Mutating a nanobody against Paenibacillus mucilaginosus thioredoxin

The target is thioredoxin from Paenibacillus mucilaginosus: MAVQVLTDKTYEQFVASEKLVLVEFWARWCSYCKLMEPILAELSEEYRNRVTIATVDVETETETAERLNVQGLPTLLLYRNGRLLGQVNGFVPKETLTAELLDKALQL

The starting nanobody, numbered sequentially along its chain: DVQLQASGGGSVQAGGSLRLSCVASQNLGSDAAVGWYRQVPGSQRERVALIYDDKIEYAGSVEGRFTISRDNAKNSIYLQMNNLKPEDSAVYYCRAHVGYMYWGQGTQVTVSS

Predicted starting complex, target first:
Amino acid sequence: MAVQVLTDKTYEQFVASEKLVLVEFWARWCSYCKLMEPILAELSEEYRNRVTIATVDVETETETAERLNVQGLPTLLLYRNGRLLGQVNGFVPKETLTAELLDKALQL
Amino acid sequence: DVQLQASGGGSVQAGGSLRLSCVASQNLGSDAAVGWYRQVPGSQRERVALIYDDKIEYAGSVEGRFTISRDNAKNSIYLQMNNLKPEDSAVYYCRAHVGYMYWGQGTQVTVSS
């Protein structure tokens, strides 16, 4: 499944309906988010059918960003069936996301 | 960790000019996204101007009249405001994003008819 784009209207229902979803909060002016972009693209393919990768543009989806108190970018939230399992603040290498977050959630 | 200090606001007649300055407590680096926002009481804060990735963006209402610039050697961000109109009256805030979003305190701009 390709990287999913979430909005203020779709966020809560989408996150609640997914077994595992990693959500990145980003903005076009966030240079560290640009570094994260190719990593998320790789993960969306490598974790196909196991983890859904989604994004929220904080410039357009202000209600969600405010409600979740997103004050840094990028911010990544991992949910299982709508329950927050983990959070990453700021840029991290791909190996950190896989070893410390995704593989733990998948019990690998 | 980053502190921003804005200054340069004041009162001016319509058609006048003001220059706002914002000084950061440390070097922001070229990767920082920097900008100016403004707010009138009872309204949401709106983006006025933004510099990021060698690009500059302006709100449509100020394009052609305002110029944002930065001087990395002085850790400073500027907003040159020309041909001011009464509707430009607001509290102006500078902002920097360096992983986290940091805001300066507001500086009042008042434009009289």

All structures and outcomes here come from computation, and none from experiment.

1. I'm curious: do Y52H and Y100R leave the target bound more firmly than the starting design, our first parent, does? Prediction: No, far less firmly. In the parent, Y52 in CDR2 hydrogen-bonds to target R28 and rests against R28 and W29, while Y100 in CDR3 lies against target Q71. The variant has no reliable pose. Histidine offers a smaller ring and arginine none, so lost aromatic packing may be responsible.

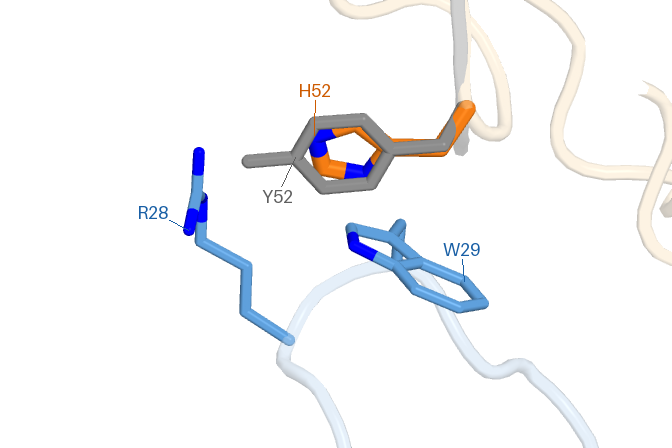
Y52H overlaid on the parent's pose near target R28 and W29, with the old side chain gray, the new one orange and target residues blue. These views use one predicted model apiece and draw its polar contacts as dashes; the text follows the consensus of the predictions, so the two can differ.

2. Would the Y52L, D53M variant outcompete the parent for the target? Prediction: No, it would plausibly lose by a wide margin. Leucine lacks the ring and hydroxyl that Y52 presents to target R28 and W29. Next door in CDR2, uncharged methionine cannot replace the salt bridge from D53 to target K34. No dependable pose emerges to show which loss matters more.

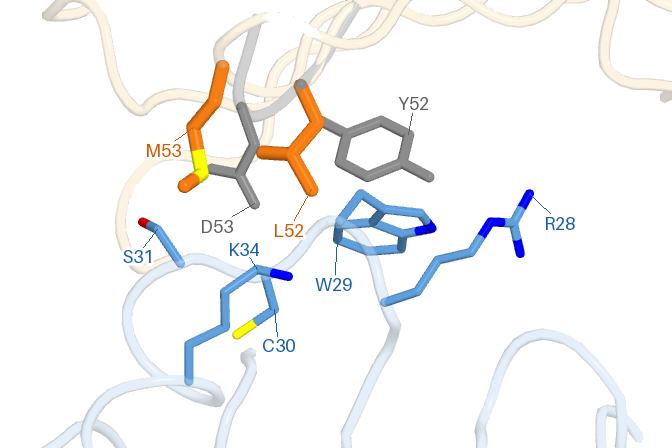
Y52L and D53M overlaid on the parent's pose near target R28, W29 and K34.

3. Are G99M and Y100Q likely to be harmful to binding? Prediction: Yes, likely harmful. In the parent's CDR3, G99 makes a backbone-to-backbone hydrogen bond with target L73, and Y100 leans on target Q71. The variant's placement is uncertain. A side chain at 99 or the missing ring at 100 could unsettle this stretch of loop.

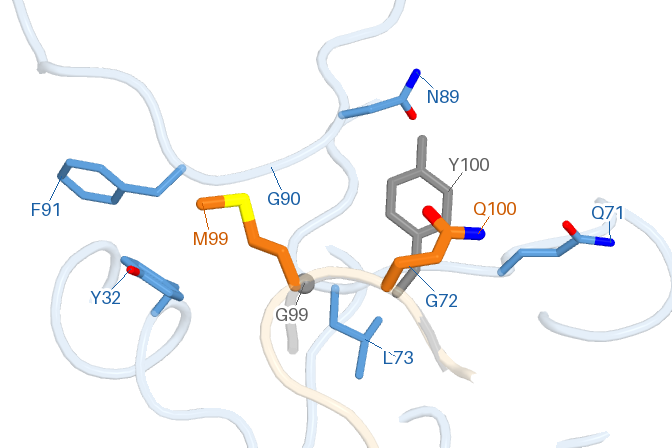
G99M and Y100Q near target Q71, G72 and L73.

4. Hypothetically, would Y52L and D53T make this binder worse at binding the target or better? Prediction: Much worse, with no trustworthy pose. Threonine is polar but has no charge to pair with target K34. Since changing position 53 from methionine to threonine rescues nothing, suspicion falls on the shared loss of Y52 from target R28 and W29.

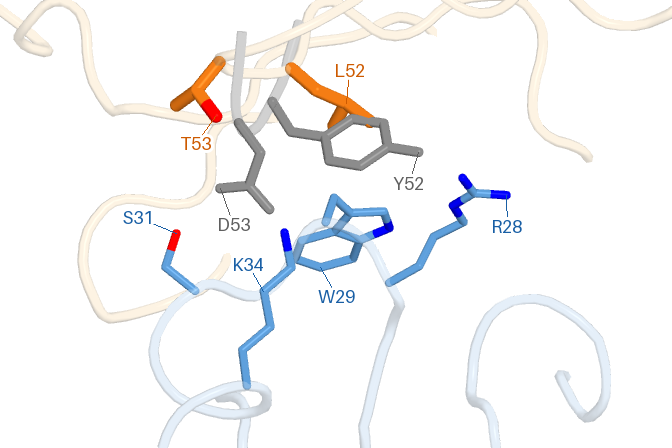
Y52L and D53T near target R28, W29 and K34.

5. Y52L with D53G: keep or toss, binding-wise? Prediction: Toss; binding worsens sharply. Glycine removes the side chain that reaches target K34, leucine again replaces the ring on target W29, and the model finds no settled pose. Three different residues at 53 now give the same result alongside Y52L, though each also sacrifices the salt bridge.

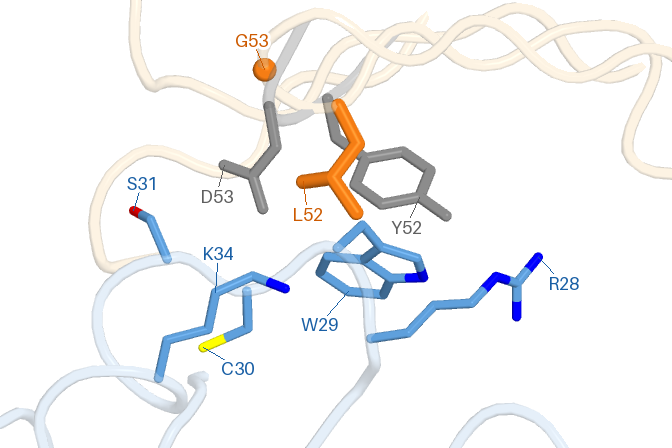
Y52L and D53G overlaid on the parent's pose near target R28, W29 and K34.

6. I'm worried G99R and Y100F might wreck binding. Should I be? Prediction: No, they seem to leave binding about where it is. R99 preserves the backbone bond to target L73, so glycine is not essential there. F100 only grazes target Q71 and G72. Elsewhere, binder Y37 gains a hydrogen bond and binder R95 a salt bridge to target E59, and binder Q44 hydrogen-bonds to target T62. These additions bring no net benefit, and the parent stays.

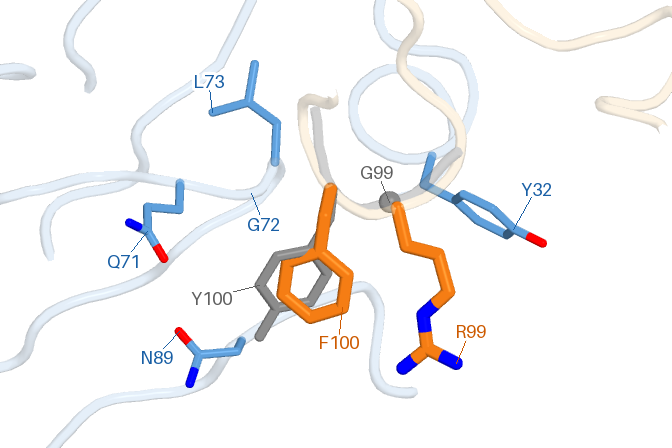
G99R and Y100F near target Q71, G72 and L73.

7. I'd appreciate your insight: do D31E and Y52T give a firmer hold on the target than the parent has? Prediction: No, a far weaker one, without a reliable pose. D31 in CDR1 has a backbone hydrogen bond with target S31, and glutamate keeps its charge on a longer side chain. Y52T is the more drastic change, as threonine is probably too short to cover target R28 and W29.

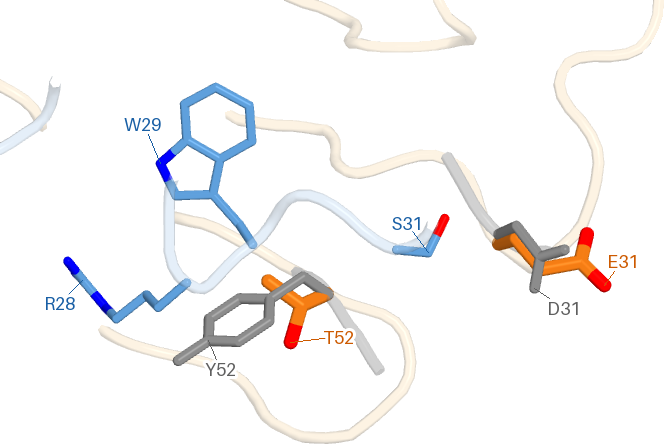
D31E and Y52T overlaid on the parent's pose near target R28, W29 and S31.

8. Would a variant with L50P and D53L beat the parent to the target? Prediction: No, it would plausibly lose badly. L50 in CDR2 packs against target W29, and proline both shortens that side chain and constrains the backbone. Leucine at 53 gives up the charge pairing with target K34. Y52 is intact, yet no convincing pose forms, perhaps because proline distorts CDR2.

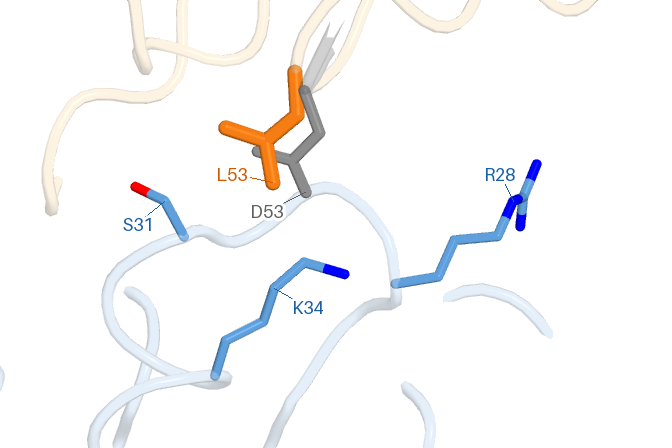
D53L overlaid on the parent's pose near target R28, S31 and K34.

9. Are D31N and D53G likely to hurt binding? Prediction: No, likely beneficial. N31 retains the backbone hydrogen bond with target S31 and now also packs against it, which a neutral amide may do more easily than a charged carboxylate. G53 has no lasting contact with the target, so the salt bridge to target K34 appears dispensable. That points to Y52L as the main problem in trials 2, 4 and 5. Both mutations pass into the new parent.

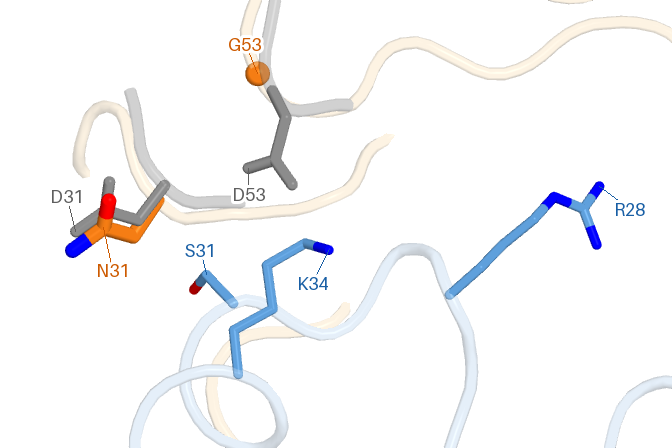
D31N and D53G near target R28, S31 and K34.

10. Hypothetically, would N31D and G99I weaken this binder or strengthen it? Prediction: Weaken it greatly, leaving no dependable pose. N31D undoes the mutation that accompanied closer packing on target S31, but the starting design docks with aspartate there. G99I is therefore the likelier culprit. Isoleucine branches right beside the backbone and may obstruct the bond to target L73 that arginine preserves.

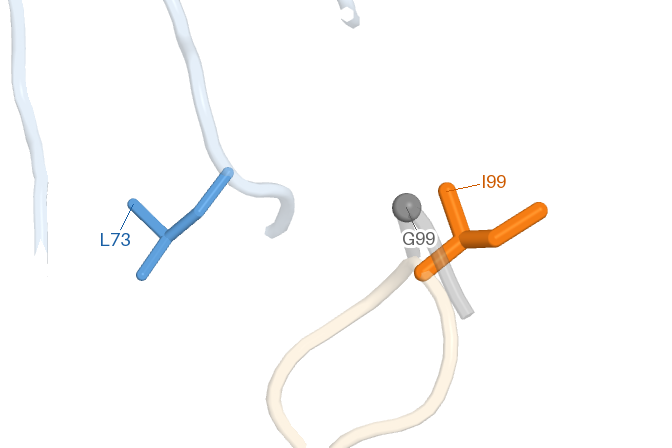
G99I beside target L73.

11. L50V with Y52H: as far as binding goes, keep or toss? Prediction: Toss; binding deteriorates severely. In this parent, L50 and Y52 both press against target W29. Valine is shorter than leucine, and histidine is smaller and more polar than tyrosine. The variant cannot be placed with confidence, possibly because both changes reduce the hydrophobic cover around that tryptophan.

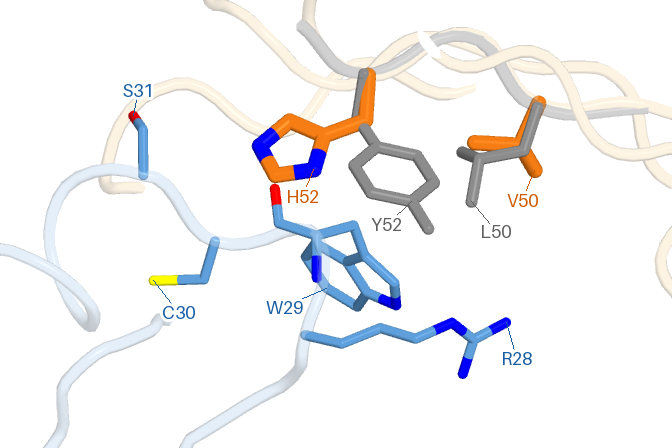
L50V and Y52H overlaid on the parent's pose near target R28, W29, C30 and S31.

12. Should I worry that L50P and Y52N might ruin binding? Prediction: Yes, binding is expected to worsen greatly. The same two contacts with target W29 are at stake, and no credible pose remains. Proline may bend the backbone, while asparagine offers a small polar group where a broad ring suits the tryptophan.

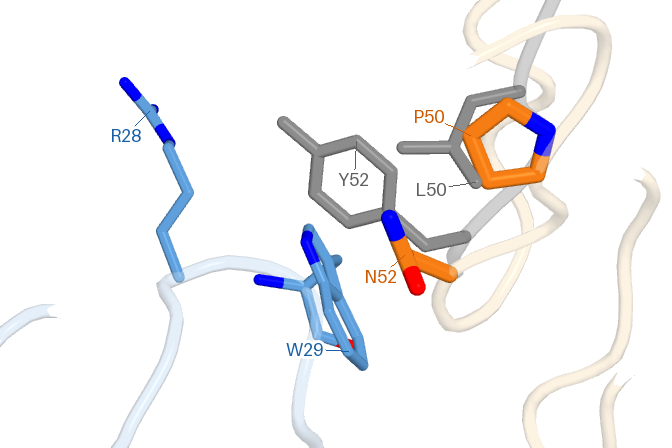
L50P and Y52N near target R28 and W29.

13. I'm curious whether I56T and M101F leave the target held more firmly than the parent does. Prediction: Yes, more firmly. M101 in CDR3 packs on target W29, Q71 and L73 and bonds backbone to backbone with Q71. F101 keeps all of this and adds target G72, although binder R95 loses its packing on W29. Position 56 in CDR2 has no steady target contact before or after. The flat phenyl ring probably fits this patch better, but an indirect contribution from T56 is possible. Both mutations are carried forward.

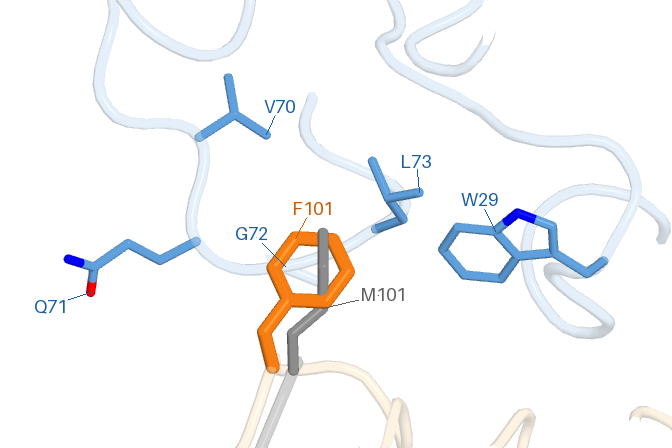
M101F among target W29, V70, Q71, G72 and L73.

14. Would the L50V, Y100H variant win the target away from the parent? Prediction: No, it would plausibly lose heavily, and its pose is unresolved. Valine has less reach toward target W29 than L50 has. Y100 only brushes target Q71, G72 and N89 in this parent, so its direct contacts explain little, though its ring might help shape CDR3.

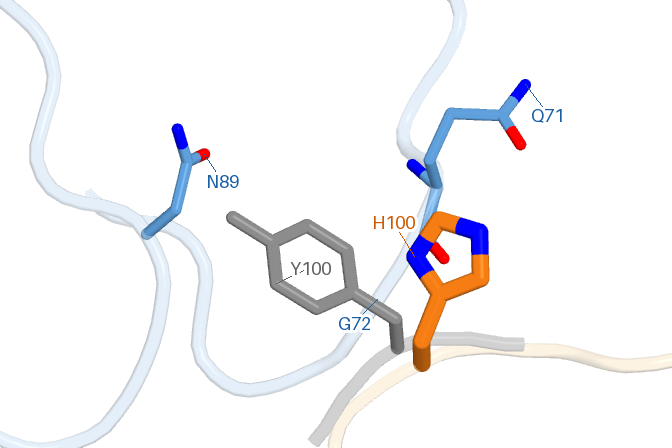
Y100H near target Q71, G72 and N89.

15. Is pairing A33G with G99Q likely to harm binding? Prediction: Yes, likely very harmful. Q99 keeps the backbone bond to target L73, packs on target Y32 and G90, and hydrogen-bonds to the backbone of target F91. Binder R95 also regains W29. In CDR1, however, G33 loses the contact that alanine makes with target W29, and N31 loses both its hydrogen bond and its packing with target S31. Losing alanine's methyl group may loosen CDR1, or Q99 may shift the binder. Either way, the new contacts do not compensate.

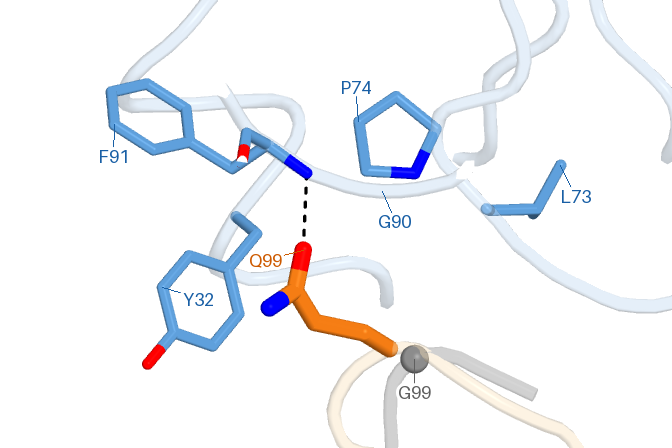
G99Q near target Y32, L73, G90 and F91.

16. Hypothetically, would E57Y and Y100N make binding worse or better? Prediction: Far worse, with no reliable pose. E57 in CDR2 forms a salt bridge with target R28, which tyrosine cannot reproduce. That charge may matter because binder R47 also sits near R28 and would tend to repel it. Y100N removes a ring that only skims the target, and the two effects cannot be separated.

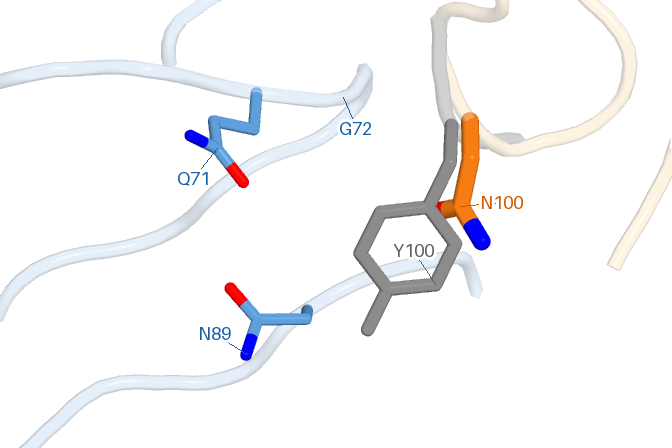
Y100N overlaid on the parent's pose near target Q71, G72 and N89.

17. R95W with G99R: keep or toss for binding? Prediction: Keep; binding improves. R95 in CDR3 hardly reaches target W29, whereas W95 packs against it, adding a broad aromatic surface. R99 maintains the backbone bond to target L73, hydrogen-bonds to the backbone of target N89 and lies against target G90. Binder Y52 also regains its packing on target R28. G99R is neutral alongside Y100F in trial 6, which hints that W95 matters, but R99 makes new contacts here too. The pair joins the parent.

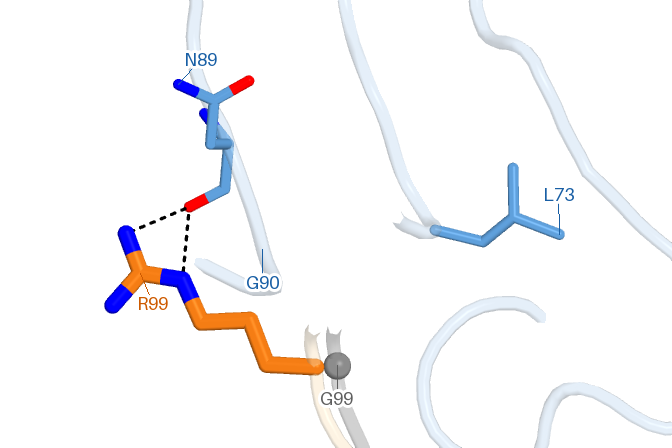
G99R beside target L73, N89 and G90.

18. I'm worried about what N31L and H97M might do to binding. Should I be? Prediction: Yes, binding is expected to fall steeply. L31 keeps its contacts with target S31 and adds packing on target Y32. In CDR3, H97 packs on target W29, C30 and L73 and hydrogen-bonds to the L73 backbone. M97 keeps W29 and C30 but loses L73 entirely. Methionine lacks histidine's ring nitrogens, so the missing bond is a likely cause, although L31 may contribute.

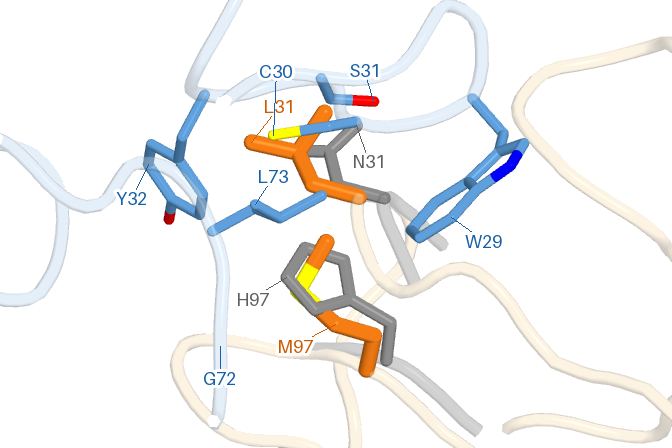
N31L and H97M near target W29, C30, S31, Y32 and L73.

The best design overall comes from trial 17 and carries D31N, D53G, I56T, R95W, G99R and M101F. It is predicted to bind far better than the starting design, with moderate confidence in the modelled interface.

Its sequence is: DVQLQASGGGSVQAGGSLRLSCVASQNLGSNAAVGWYRQVPGSQRERVALIYGDKTEYAGSVEGRFTISRDNAKNSIYLQMNNLKPEDSAVYYCWAHVRYFYWGQGTQVTVSS

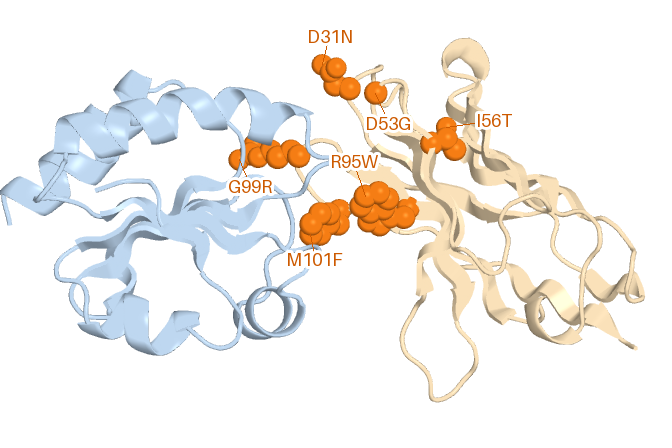
The final complex, with the target pale blue, the binder pale orange and the side chains that differ from the start as orange spheres.

What does this target want from a binder? The predictions favor surrounding target W29 with nonpolar and aromatic side chains: binder A33, L50, Y52, W95, H97 and F101. They also favor a CDR3 that hydrogen-bonds to the target's backbone, with H97 and R99 meeting L73, R99 meeting N89, and F101 meeting Q71. At the edges, the best design has a neutral N31 against target S31 and salt bridges from binder E57 to target R28 and from binder R47 to target E59. The bridge to target K34 appears expendable.

The predictions disfavor replacing Y52 with smaller residues, putting valine or proline at 50, or exchanging Y100 for anything tried other than phenylalanine. They also caution against isoleucine at 99 and against giving up A33, E57 or H97. Because every trial changes two residues, each of these preferences is an inference. Extra contacts alone are not enough, and the favored designs add packing while keeping the cover over target W29 and the hydrogen bonds to the target's backbone.